The target is an ATP-cone domain-containing protein from Lactobacillaceae.

Target sequence: MDLAKSITDAKLRVIKNDGTLIEFHPDQLRAALSEFTNNPDVIKRSEVLILTQLLSYSEIKQFDLKCIVYRTLRQLRYSKVANQYYRKKLAHEL

Starting nanobody binder, numbered sequentially along the chain: QVQLVESGGGLVQAGGSLRLSCAASGSVSSFDAMGWYRQAPGKQREVVATSVLPGITVYADSVKGRFTISRDNDKNTVDLQMNNLKPEDTADYYCRALRFDRGGNLLDYWGQGTQVTVSS

In silico complex, binder last:
Amino acid sequence: MDLAKSITDAKLRVIKNDGTLIEFHPDQLRAALSEFTNNPDVIKRSEVLILTQLLSYSEIKQFDLKCIVYRTLRQLRYSKVANQYYRKKLAHEL
Amino acid sequence: QVQLVESGGGLVQAGGSLRLSCAASGSVSSFDAMGWYRQAPGKQREVVATSVLPGITVYADSVKGRFTISRDNDKNTVDLQMNNLKPEDTADYYCRALRFDRGGNLLDYWGQGTQVTVSS
């Protein structure tokens, strides 16, 4: 499986809060998850399921991308990781 | 060995409906994700709808409001109800399933496809 290549080939773009478009790179997602856990299984499972959802987008708002990350972590029952992600990456945007 | 088998494709007039079904055979527990993809002649394969973990579904913009994915984890099946079909929905439709084994390895399965043709 090469979900990262599929996402890269699709040239998914992230719309930041100021309207700026940046290219999504799968390494950014792995780095963001690694901020909150050293467990390779948590990182791998989360990354795969998040990238699978991102295949449906050519563009995504940064806020919506963060919501996908948070919701996926919650549904995988990684509650501590999800709570830390929410507090650092999402709480100030609500 | 897991095999995914699609059914329910066929010829339908525009505005009509079809229900696609995908069943997993073999001795396997539940999947982490199941979904539907399609490929029209001369185009790249694209995602249509995905069921990721309980409670998460994602749809391509072109099918939102018309297609509904549903999943039965006990039977390891995923269905796609396609309403208000349009000629642009004509494609080969493929079922895909993802599962993590006990060692944490990702197993990625594809069905052989079922043809949907929507005539005007």

All structures and changes in binding here are computed, not measured.

The first variant makes the edit F100E in the binder's CDR3, where F100 lies against target R45 and V48. Predicted binding is far weaker, and no reliable pose emerges. Glutamate could in principle pair with arginine, but this site probably needs a large nonpolar group to cover the valine and the arginine's stem.

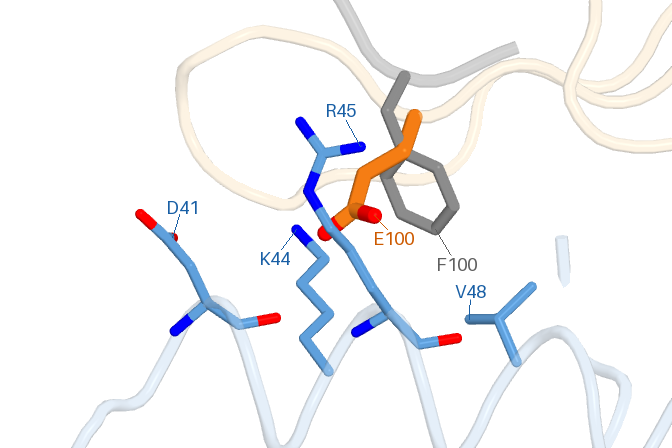
F100E overlaid on the earlier pose, with the old side chain gray, the new one orange, and target D41, K44, R45 and V48 blue. In every panel, a dashed line is a polar contact in that particular model; the text follows the consensus of the predictions, so the two can differ.

D32E/V58N changes CDR1's D32, which only grazes target R45 and L49, and CDR2's V58, which rests on target Q53. The variant ranks far higher and replaces the starting design as the reference. E32 forms a salt bridge with R45, N58 stays against Q53, and binder A33 and V52 now meet target T52. Glutamate's longer reach is a plausible cause, though neither edit is tested alone.

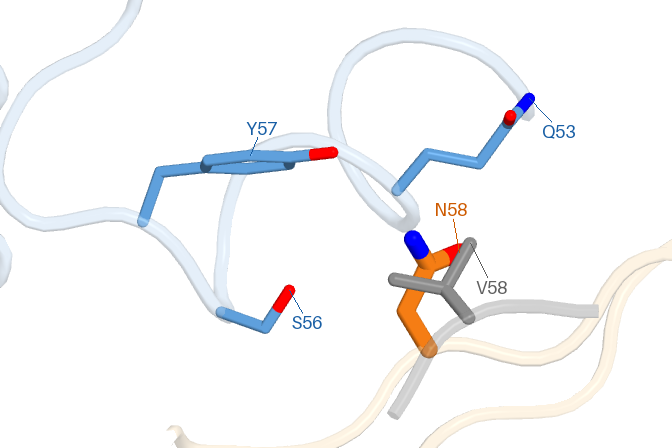
V58N beside target Q53, S56 and Y57.

G55S adds a side chain to a CDR2 glycine that has no stable target contact in the reference. Predicted affinity falls. Serine finds no partner either; binder P54 gains packing against target Q75, while binder A33 and L53 lose it against target T52 and L49, respectively. The loop may have shifted.

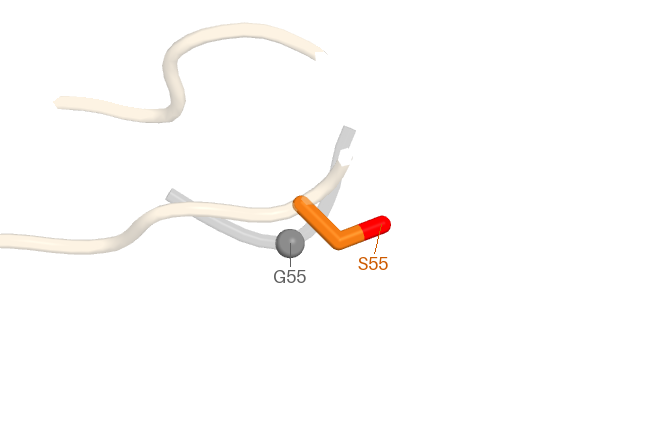
G55S, with no target residue near enough to draw.

G55S/G104S/N105D combines that serine with edits in CDR3, where G104 brushes target K44 and N105 has no lasting contact. The calculation favors this variant, making it the reference. S104 packs against and hydrogen-bonds to target D41 and R45, D105 forms a salt bridge with K44, and S55 hydrogen-bonds to target Q75. Since G55S alone was unfavorable, the gain probably depends on the CDR3 pair complementing this charged stretch of helix.

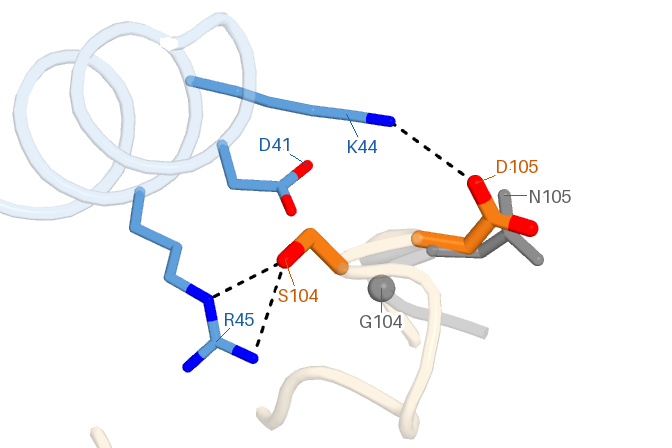
G104S/N105D near target D41, K44 and R45, with the old binder overlaid on the new pose.

L53M/L106Y replaces L53, which nestles against target L49, Q75 and L76, and L106, which touches target V48. It scores below the reference. M53 only skims L49 and Q75, whereas Y106 reaches target K44 as well as V48. Looser packing at 53 may be responsible, though several nearby hydrogen bonds also change.

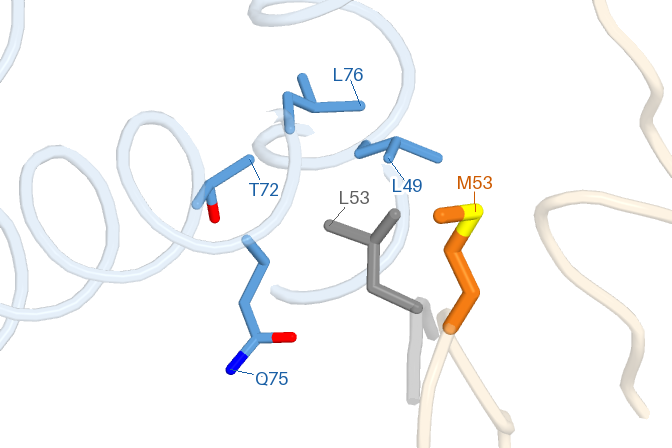
L53M among target L49, T72, Q75 and L76.

In N58P/L98I/S104L, the outgoing N58 rests on target Q53, L98 lightly touches target V48 and T52, and S104 bonds to target D41 and R45. This variant ranks far lower, with no dependable pose to inspect. Leucine cannot make serine's side-chain hydrogen bonds, and proline may distort the CDR2 backbone, so either could contribute.

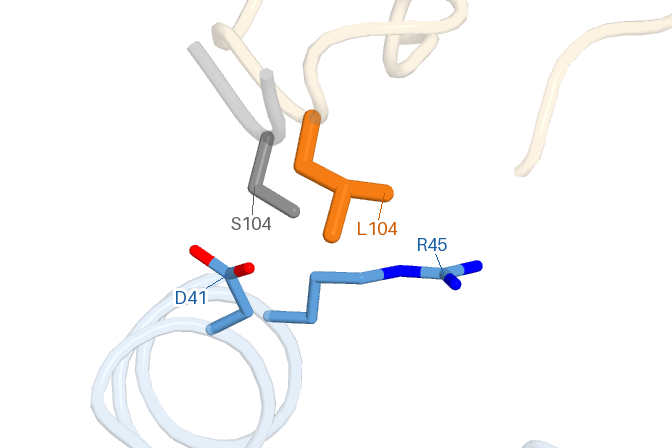
S104L with target D41 and R45.

P54A removes a CDR2 proline that leans on target Q75. Predicted binding is stronger, and the variant becomes the reference. A54 makes a backbone hydrogen bond to Q75. Freed from the proline ring, the loop can probably present its backbone to the glutamine more easily.

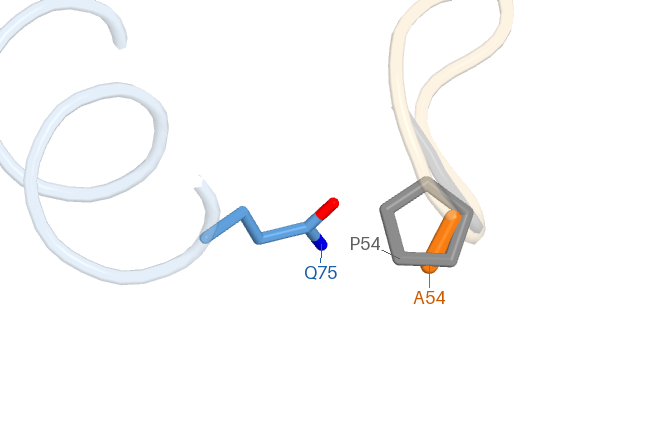
P54A next to target Q75.

L53F/L98T/S104N alters L53, seated against target L49, Q75 and L76; L98, grazing target L3, V48 and T52; and S104, bonded to target D41 and R45. The calculation disfavors it. N104 keeps those bonds and F53 adds target T72, but binder A54, S55 and I56 all lose their contacts with Q75. The larger ring may push its neighbors away.

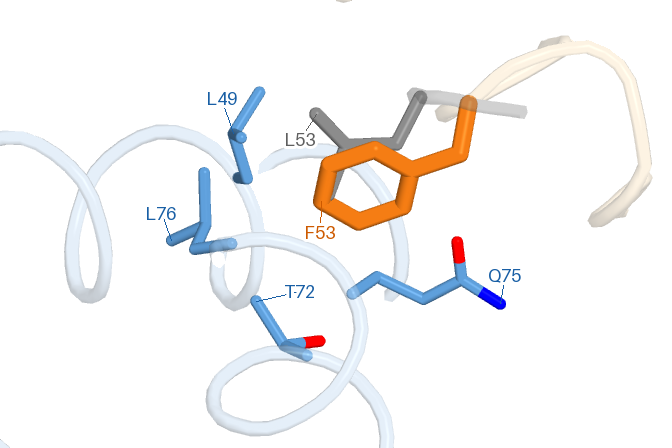
L53F amid target L49, T72, Q75 and L76.

S104G restores the original glycine in place of the serine bonded to target D41 and R45. Predicted affinity falls sharply. G104 offers only a backbone hydrogen bond to target K44, and binder S55 loses its bond to target Q75. This single edit isolates the serine's value, which likely comes from its hydroxyl engaging the charged pair.

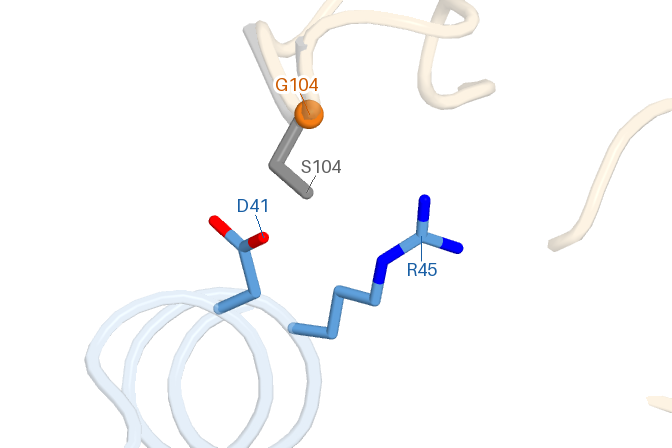
S104G beside target D41 and R45.

S55N exchanges the serine that hydrogen-bonds to target Q75. The ranking is essentially unchanged, and the reference keeps serine. N55 makes only glancing contact with Q75, suggesting that the lost bond contributes little by itself.

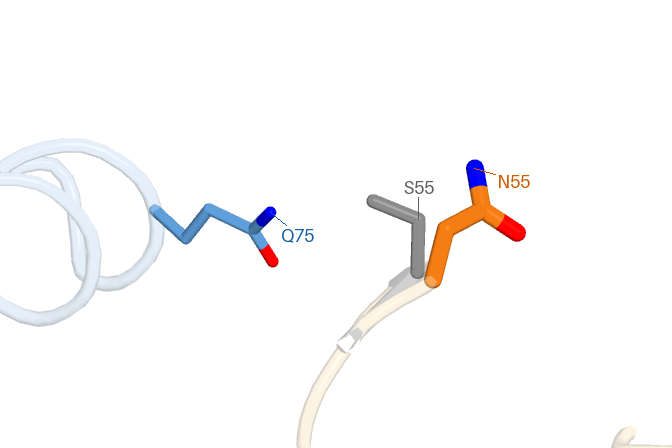
S55N near target Q75.

L53F/Y59W enlarges both the leucine against target L49, Q75 and L76 and a CDR2 tyrosine that skims target S56. The variant scores far below the reference. W59 gains nothing, and although F53 again reaches target T72, binder A54 and S55 lose their bonds to Q75 and binder I56 leaves target R71. The recurring losses suggest that phenylalanine crowds the loop, but it is never tested alone.

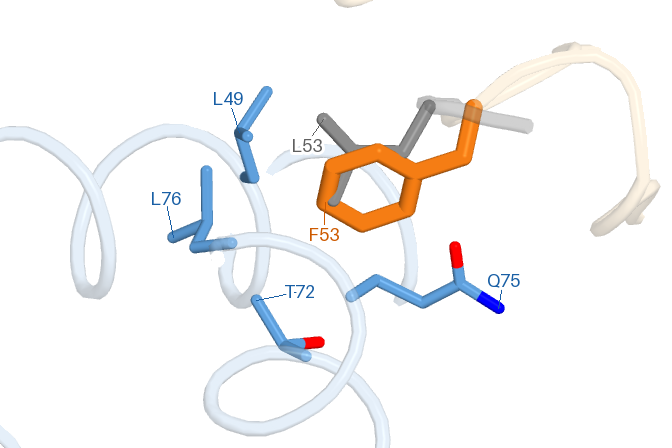
L53F facing target L49, T72, Q75 and L76.

L98V/L106I/D108N edits CDR3, where L98 grazes target L3, V48 and T52, L106 lies against target M1 and V48, and D108 sits near the like-charged target D2. Predicted binding stays about level, so the reference stands. I106 covers target K44, R45 and V48, and N108 removes the charge conflict without finding a partner. Contacts elsewhere are both gained and lost, and the effects may cancel.

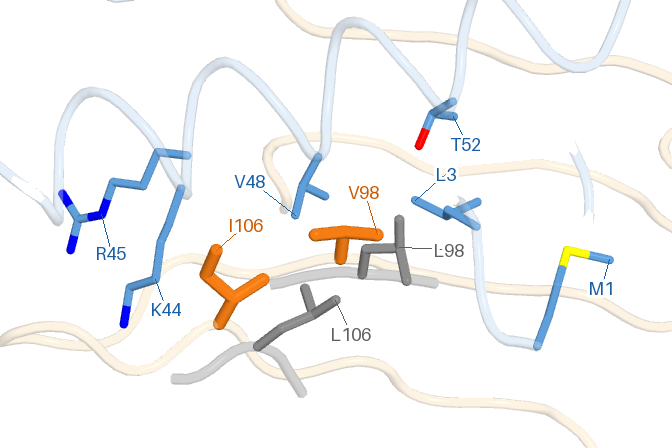
L106I and L98V with target M1, L3, K44, R45, V48 and T52.

E32Y/S55Q/L98Y replaces the glutamate paired with target R45, the serine bonded to target Q75, and the leucine loosely touching target L3, V48 and T52. Predicted binding is much weaker. Y98 now packs against those residues and Y32 against target L49 and L76, but the R45 salt bridge gives way to a hydrogen bond, and Q55 has no stable contact. Added packing may not repay the lost charge pair, though the edits cannot be separated.

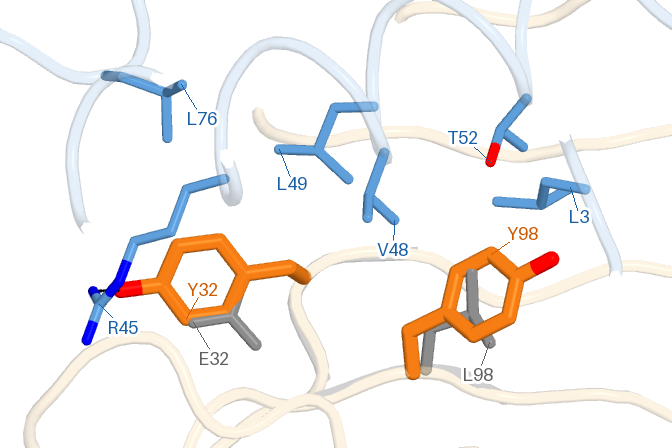
E32Y and L98Y with target L3, R45, V48, L49, T52 and L76.

Y59Q/F100V changes Y59, at the edge of target S56, and F100, which spans target R45, V48 and L49. It is strongly disfavored by the calculation. Q59 remains peripheral; V100 gains target K44 and a backbone bond to R45 but loses L49, and CDR2 loses its bonds to target Q75. Valine may be too short to replace the ring, though Y59Q could share the blame.

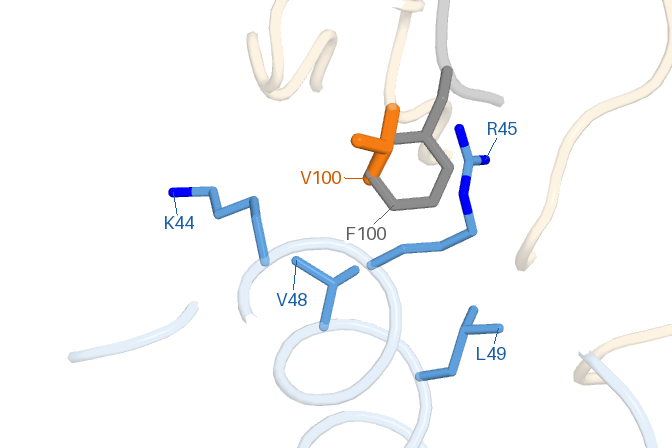
F100V against target K44, R45, V48 and L49.

F100G removes the whole side chain lying across target R45, V48 and L49. Predicted affinity falls steeply. G100 makes no lasting contact, and binder S104 no longer packs against target D41. Together with the glutamate and valine variants, this points to the ring as a hydrophobic anchor.

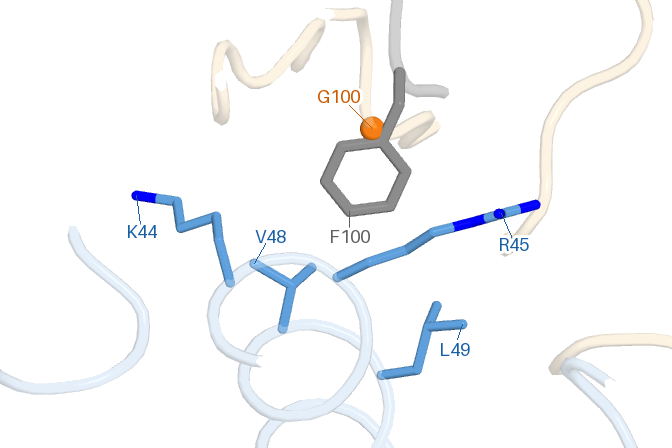
F100G with target K44, R45, V48 and L49.

D108R reverses the charge of the aspartate near target D2. The variant ranks lower. R108 scarcely reaches D2 and forms no salt bridge, while binder framework residue Y37 loses contact with target L55. An opposite charge probably helps only when geometry lets it pair.

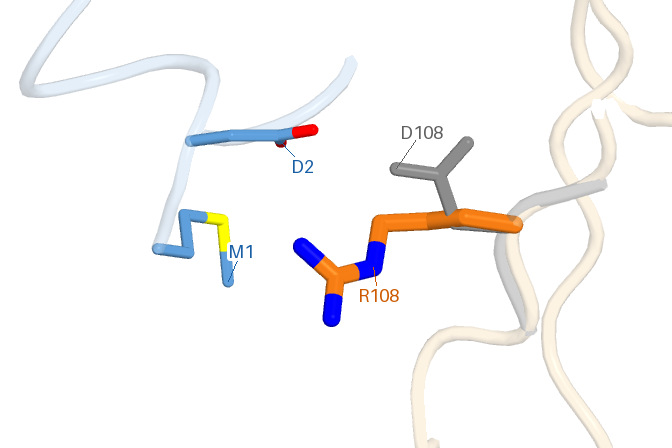
D108R near target M1 and D2.

R102S shortens a CDR3 arginine with no consistent target contact. It scores about level with the reference and is not carried forward. Serine makes no stable contact either, so this side chain likely matters little to the interface.

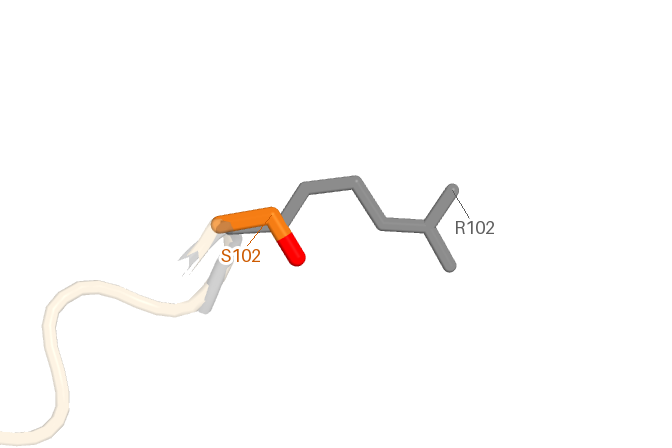
R102S, with no target residue close enough to show.

D101N neutralizes a CDR3 aspartate that brushes target R45. Predicted affinity hardly moves, and the reference is retained. Backbone hydrogen bonds appear between N101 and R45 and between binder S104 and target D41; the contacts do not explain why these bring no benefit.

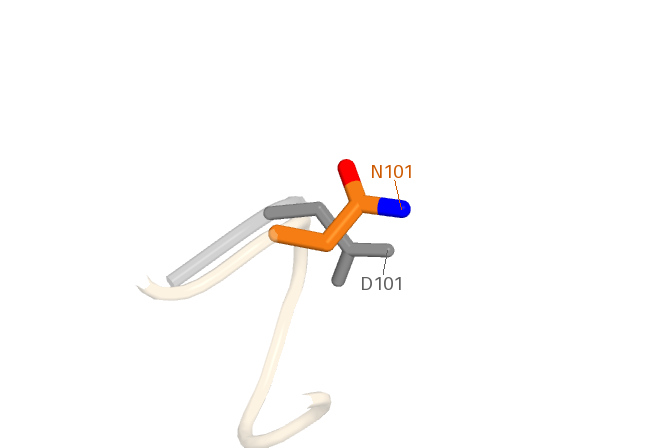
D101N, with no target residue within drawing range.

The best design overall carries D32E/P54A/G55S/V58N/G104S/N105D. It ranks far above the starting nanobody, and its interface is predicted with confidence.

Final sequence: QVQLVESGGGLVQAGGSLRLSCAASGSVSSFEAMGWYRQAPGKQREVVATSVLASITNYADSVKGRFTISRDNDKNTVDLQMNNLKPEDTADYYCRALRFDRGSDLLDYWGQGTQVTVSS

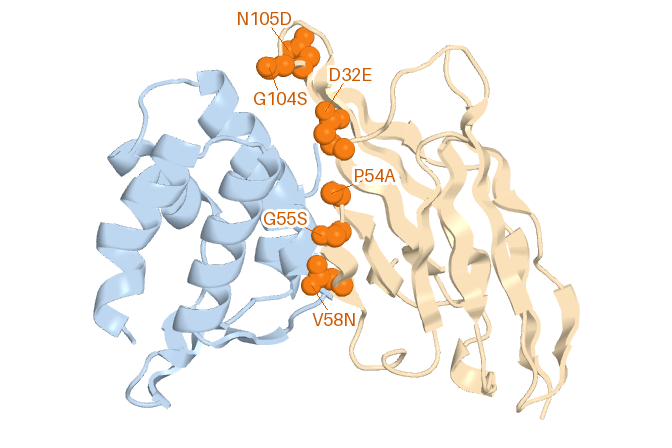
The final complex, with the target pale blue, the binder pale orange, and side chains that differ from the start as orange spheres.

The predictions favor a binder that covers the target's helical patch at V48 and L49 with nonpolar side chains and gives the neighboring charges polar partners. The clearest preferences are phenylalanine at binder position 100 and a hydrogen-bonding serine at 104, facing target D41 and R45. Combined edits also support glutamate at 32, paired with target R45, and leucine at 53, against target L49 and L76. Alanine is favored over proline at 54, where the backbone meets target Q75.

The calculations argue against shrinking or charging binder F100, stripping the side chain from S104, or placing arginine at 108, and less directly against methionine or phenylalanine at 53. Binder positions 55 and 101 tolerate asparagine, and 102 tolerates serine. Larger side chains that add contacts while established ones are lost tend to weaken predicted binding.